Interviewer: Which surface of the target does the binder cover?

Designer: An exposed strand and a neighbouring helix, with its tail, on a DUF7479 domain-containing protein from Thermodesulfobacteriota. Our 90-residue minibinder pairs its second strand with that strand and lays its second and third helices alongside. All structures and outcomes here are computed, not measured.

Interviewer: The target is MQRFPELIEKYAGWRCERCNEVLVPGPVRLEYLNVTFDVELPVCPKCAQTLIPEELATGKMLEVERILEDK

The starting binder is DPSGRILEFDIGGMPLTINLPEASEEMAREVREVFEEVAREARRLSEGKLEELQEYAIIYAIAITLAIKDERLARKYLRKFRRFLRRLLQ

The two are predicted to dock like this:
Amino acid sequence: MQRFPELIEKYAGWRCERCNEVLVPGPVRLEYLNVTFDVELPVCPKCAQTLIPEELATGKMLEVERILEDK
Amino acid sequence: DPSGRILEFDIGGMPLTINLPEASEEMAREVREVFEEVAREARRLSEGKLEELQEYAIIYAIAITLAIKDERLARKYLRKFRRFLRRLLQ
């Protein structure tokens, strides 16, 4: 499982908009560009709404672009 | 998967799925062989090196899915990923 403790700390105490429950870290299965893997993300314990920070996607894409440019 | 284009791996306890719907049979087999080797060798890594391997397995998987229509480029990324694994095993 991919872990991002700085992201978890950044969003500590945030609440689900629908349920007003505090989000808790939990395993989330993500699909990104035909690849599926597990990540620890803030999840609503009531409705399972998941906070997917933009930093996560941009960080992965920057690493991929670095590899693609190194042809 | 009967098509052979949905590839599933367990890399040191991390599930990883790679879907290659546009891959030739040969290319899909080559991707499978490399990631299976990576999964087997992951058992020999220390905890810190395993975490690094898992991160780069995701990154290389994405790079390969983006490159899959250019098989020469996809094979280059497979070779780079195998070299990365060998460096971790030193």
């Amino acid at each position: 499982m991919q872990r991002f403790p700085e992201l978890i700390e950044k969003y500590a105490g945030w609440r689900c908009e629908r349920c007003n429950e505090v989000l808790v870290p939990g395993p989330v299965r993500l699909e990104y560009l035909n690849v599926t893997f597990d990540v620890e993300l803030p999840v609503c314990p009531k409705c399972a709404q998941t906070l997917i920070p933009e930093e996560l996607a941009t960080g992965k894409m920057l690493e991929v672009e670095r590899i693609l440019e190194d042809k | 998967d009967p098509s052979g284009r949905i590839l599933e791996f367990d890399i040191g306890g991390m599930p990883l799925t790679i879907n290659l719907p546009e891959a030739s049979e040969e290319m899909a087999r080559e991707v499978r062989e490399v990631f299976e080797e990576v999964a087997r060798e992951a058992r020999r890594l220390s905890e810190g090196k395993l975490e690094e391997l898992q991160e780069y397995a995701i990154i290389y998987a994405i790079a390969i899915t983006l490159a899959i229509k250019d098989e020469r480029l996809a094979r280059k990324y497979l070779r780079k990923f195998r070299r990365f694994l060998r460096r971790l095993l030193q």

Are T65->L and L66->N, in the binder's second helix, bad news for binding?

Designer: Yes, very bad news in the prediction. T65 hydrogen-bonds to the backbone of target L33, and L66 packs against that residue. The substitutions remove a hydroxyl and a greasy contact, and no reliable complex emerges.

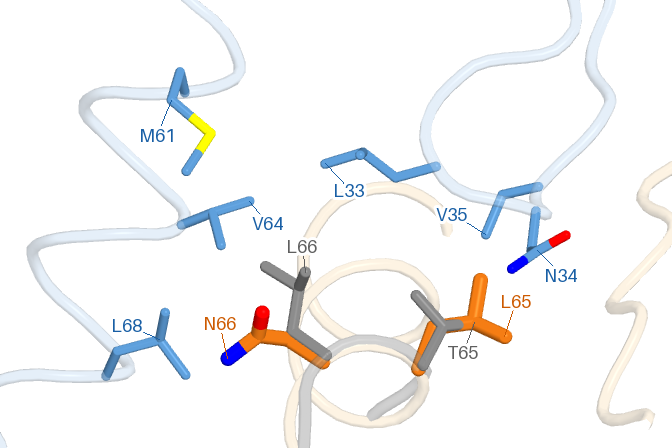
T65->L and L66->N overlaid on the earlier pose near target L33 and N34, with old side chains gray, new ones orange and target residues blue. Each close-up shows one of several predicted models, with close polar atoms joined by dashes; the text counts only contacts that most of the models share.

Interviewer: Verdict on N19->S in the second strand, with I59->K in the second helix?

Designer: Detrimental, as modelled. S19 keeps the backbone pairing with target N34, but lysine only grazes target E63 and V64, where isoleucine packs. That lost packing is the likelier cause.

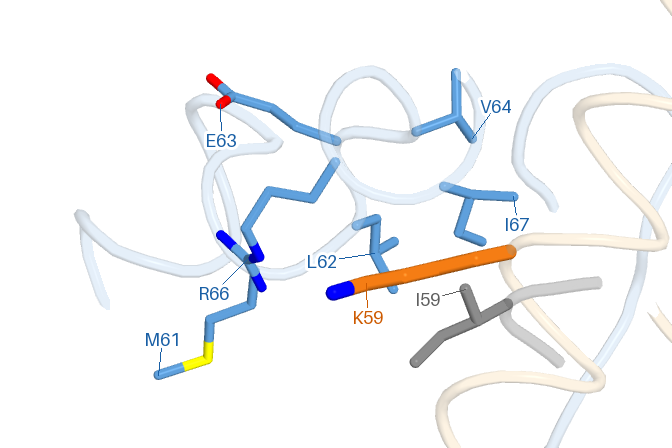
I59->K beside target E63, V64 and I67.

Interviewer: Do T17->F on the strand and T65->Y on the helix cost us any binding?

Designer: No, they gain predicted binding and become the current lead. F17 keeps the backbone bond to target T36 and adds packing on R29 and T36. Y65 gives up threonine's hydrogen bond but rests on target L33 and N34. Both rings offer more surface, though binder E55 also gains a salt bridge to target K60, so credit is unclear.

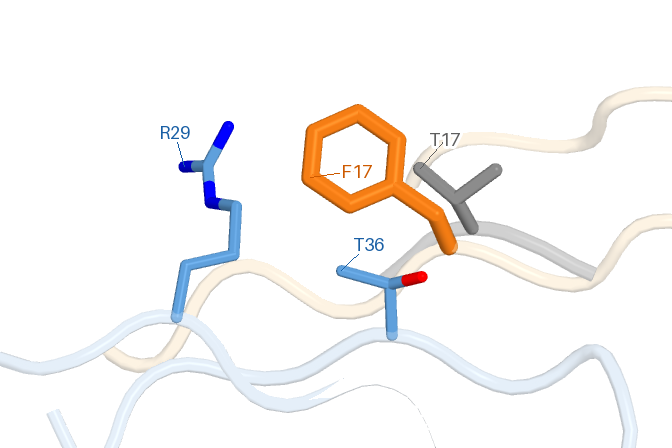
T17->F beside target R29 and T36.

Interviewer: Is the version with I59->L and I62->M, both in the second helix, a better binder than the current lead?

Designer: Yes, it's predicted to be better, and we keep both. L59 trades target V64 for I67 while staying on E63. M62 retains target Y32, L33, V35 and V64 and also reaches F37. Flexible methionine plausibly fills this hydrophobic patch more fully.

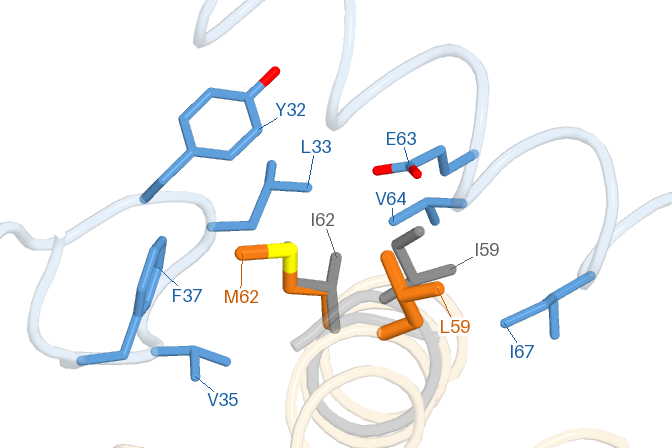
I62->M and I59->L among target Y32, L33, V35, F37, E63, V64 and I67.

Interviewer: Would P15->K and N19->P, both on the strand, make the binder better?

Designer: Probably not; it looks far worse, with no dependable pose. P15 only brushes the target, but N19 pairs with the backbone of target N34. Proline lacks an amide hydrogen, so I suspect it disrupts that pairing.

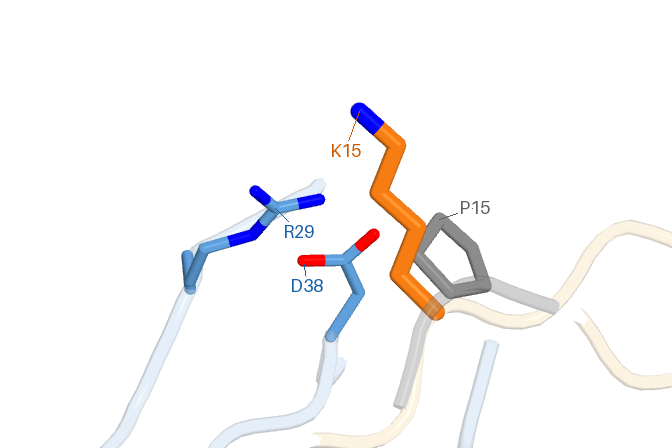
P15->K overlaid on the earlier pose near target R29 and D38.

Interviewer: Is binding hurt by P15->F with F17->N?

Designer: No, the predicted effect is neither good nor bad, so the lead stays. N17 keeps its backbone bond but loses the packing on target R29 and T36. F15 picks up that packing, perhaps compensating.

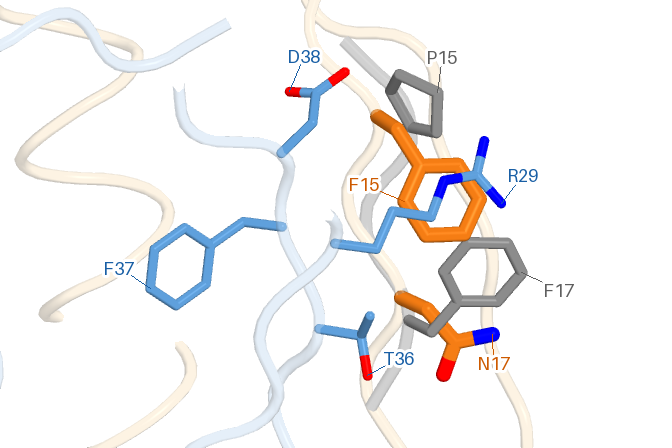
F17->N and P15->F near target R29 and T36.

Interviewer: Your verdict on K76->D and K80->Y, in the third helix?

Designer: Strongly detrimental in the prediction, with no trustworthy pose. Both lysines hydrogen-bond to the backbone of the target's tail, and K80 forms a salt bridge with target D70. Swapping two positive charges for an acid and a ring likely suits that acidic tail poorly.

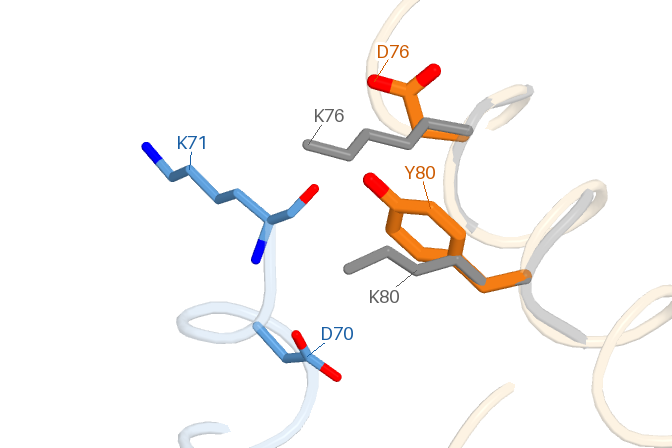
K80->Y and K76->D overlaid on the earlier pose near target D70 and K71.

Interviewer: Is there a cost to L16->M with F17->N on the strand?

Designer: No cost; predicted binding holds, and the lead is unchanged. Either residue at 16 only skims target V35 and T36. N17 again keeps just the backbone bond, now with no replacement ring, so F17's packing seems dispensable.

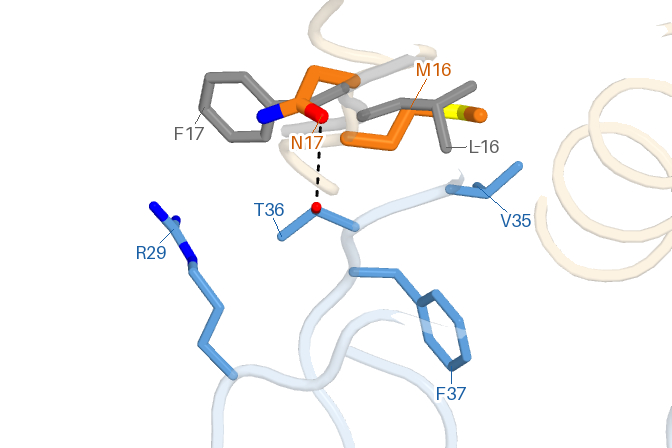
F17->N and L16->M along target R29, V35, T36 and F37.

Interviewer: Does N19->T on the strand, with Y77->I in the third helix, beat the current lead?

Designer: Yes, it's the better binder as modelled, and takes over. T19 preserves the bonds to target N34. I77 loses tyrosine's packing on target I67 and L68 and its hydrogen bond to the L68 backbone. However, binder A63 now packs on both, and L66 reaches L68. The smaller residue may let the second helix settle closer, or threonine may simply suit the strand.

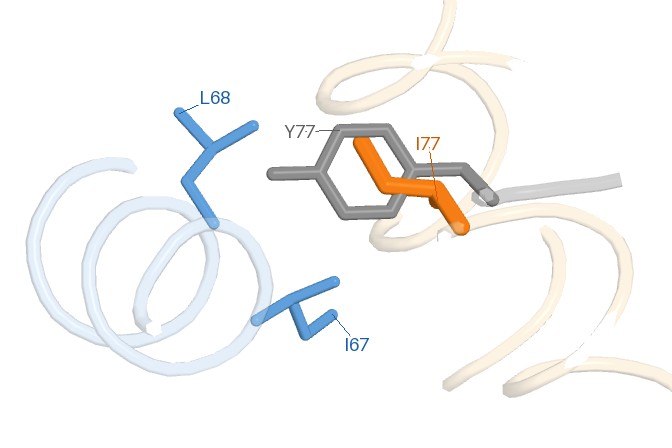
Y77->I beside target I67 and L68.

Interviewer: Would L16->Y on the strand and I58->V in the second helix improve it?

Designer: Probably not; the prediction is far worse. Y16 remains marginal, V58 still packs on target Q2 and F37, and binder F17 loses target R29. Those modest changes don't explain such a drop.

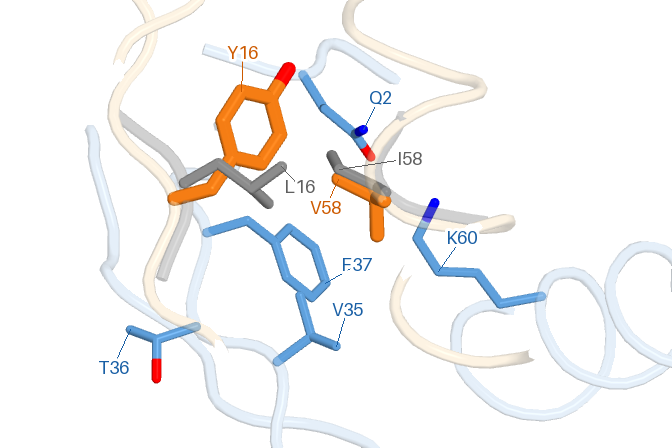
I58->V and L16->Y near target Q2, V35, T36 and F37.

Interviewer: Are I18->V on the strand and K80->M in the third helix bad news?

Designer: Neither good nor bad, computationally, and we keep neither. Position 18 stays peripheral. M80 exchanges hydrogen bonds to the backbone of target I67 and E69 for packing on I67 and D70. Binder K76 gains a bond to D70's backbone, possibly covering the loss.

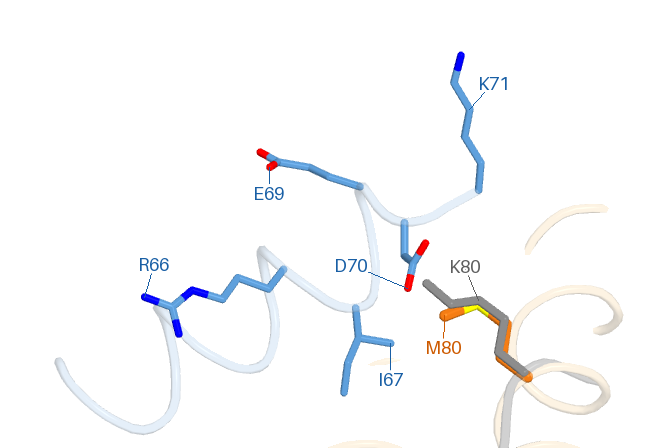
K80->M near target I67, E69 and D70.

Interviewer: Verdict on I58->V with Y60->E, in the second helix?

Designer: Severely detrimental, as predicted, and the binder shifts. Position 58 leaves target Q2 and F37, while 60 abandons target I67 and hydrogen-bonds to Y32. Glutamate is a poor partner for isoleucine, but I58->V has now appeared in two large drops, so it is also suspect.

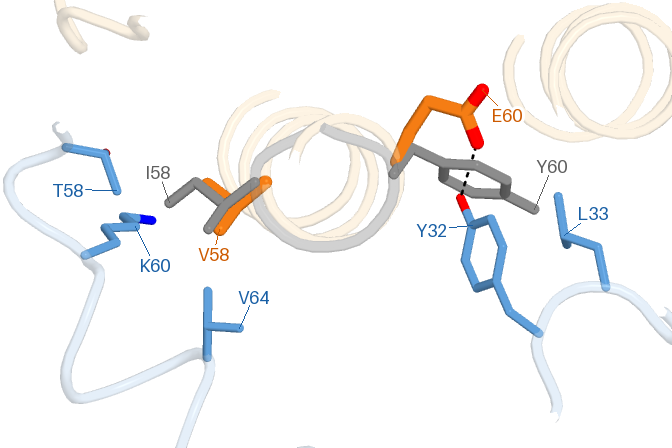
I58->V and Y60->E near target Y32, T58 and K60, with the old binder overlaid on the new pose.

Interviewer: Do we lose binding with F17->L on the strand and Y56->L in the second helix?

Designer: No, it's expected to hold, and the lead stands. L17 lets go of target R29 but keeps its packing and backbone bond with T36. Neither residue at 56 makes steady contact.

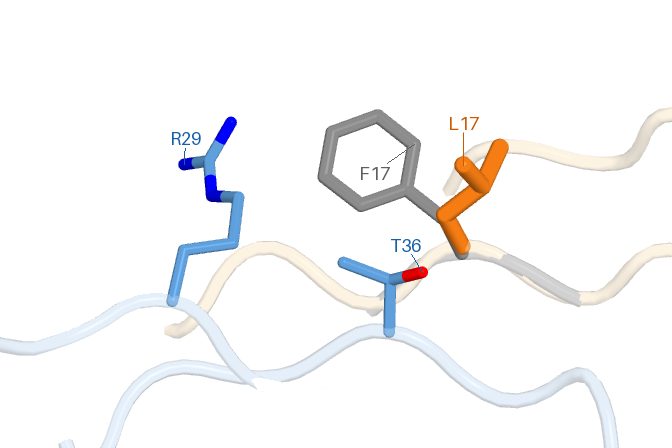
F17->L beside target R29 and T36.

Interviewer: Is the version with Q54->M and E55->K, in that same helix, a better binder?

Designer: No, it's predicted to be much poorer. The original residues only graze target Q2; their replacements make no lasting contact, and the pose moves. Reversing the charge near target K60, E55's earlier partner, might matter, but the contacts don't settle it.

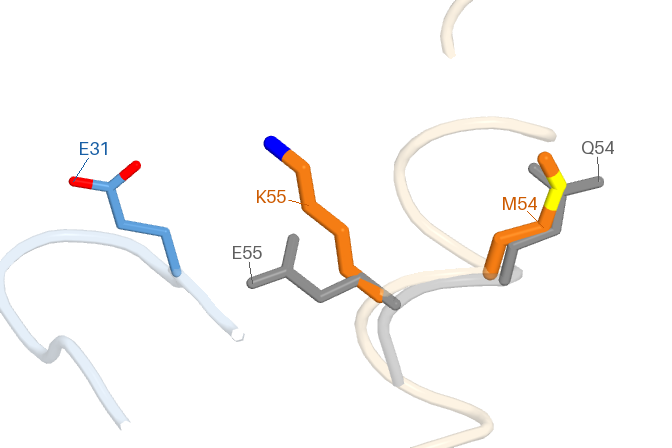
E55->K and Q54->M with target E31, the old binder overlaid on the new pose.

Interviewer: Would M62->D in the second helix and L73->Y in the third help?

Designer: Probably not; it looks far worse, and no credible complex forms. L73 has no steady target contact, whereas M62 sits in the hydrophobic patch. Burying a charge there is the likely problem.

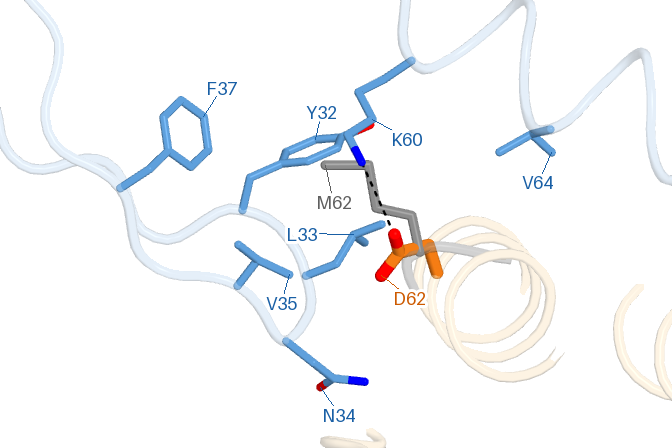
M62->D among target Y32, L33, V35, F37 and V64.

Interviewer: Is P15->Y on the strand, with P21->L in the following loop, bad for binding?

Designer: Yes, the prediction is worse. Y15, like proline, only brushes target R29 and T36, and L21 loses a faint contact with target N34. That explains little; the prolines may help hold the binder's shape.

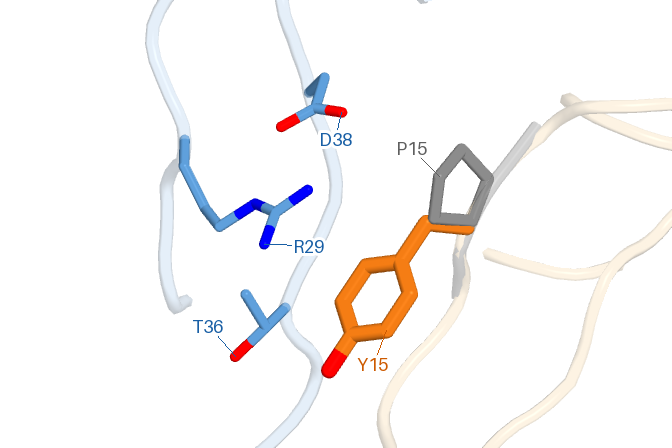
P15->Y near target R29, T36 and D38.

Interviewer: Which design comes out best overall?

Designer: The one carrying T17->F, N19->T, I59->L, I62->M, T65->Y and Y77->I. It is predicted to bind far better than the start, with a confidently modelled interface.

Its sequence is DPSGRILEFDIGGMPLFITLPEASEEMAREVREVFEEVAREARRLSEGKLEELQEYAILYAMAIYLAIKDERLARKILRKFRRFLRRLLQ

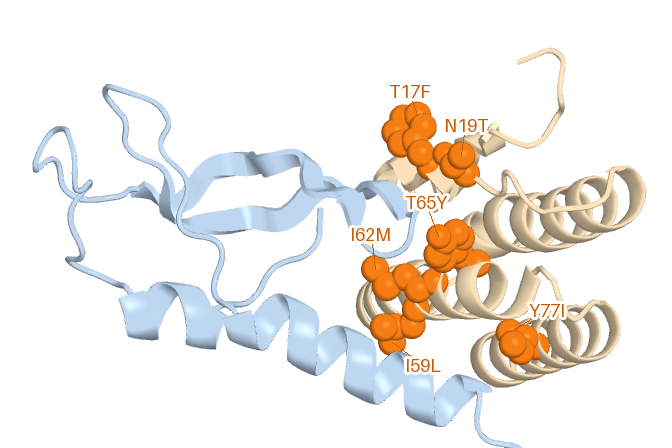
The final complex, with the target pale blue, the binder pale orange and side chains that differ from the start as orange spheres.

Interviewer: So what does this target want from a binder?

Designer: The predictions favor backbone pairing from binder positions 17 and 19 to target T36 and N34, with latitude in the side chain at 17. They favor a hydrophobic second helix: M62 in the patch around target V35 and F37, I58 on F37, L59 beside E63, Y65 and L66 on L33, and Y60 and small A63 against I67. Isoleucine at 77 may leave that helix room. Lysines at 76 and 80 suit the acidic tail, though 80 tolerates methionine.

Every step pairs two substitutions, so individual blame is inferred. Still, the predictions argue against proline at 19, charges at 59, 60 or 62, a polar residue at 66, shrinking I58, reversing E55's charge, and removing both tail-facing lysines.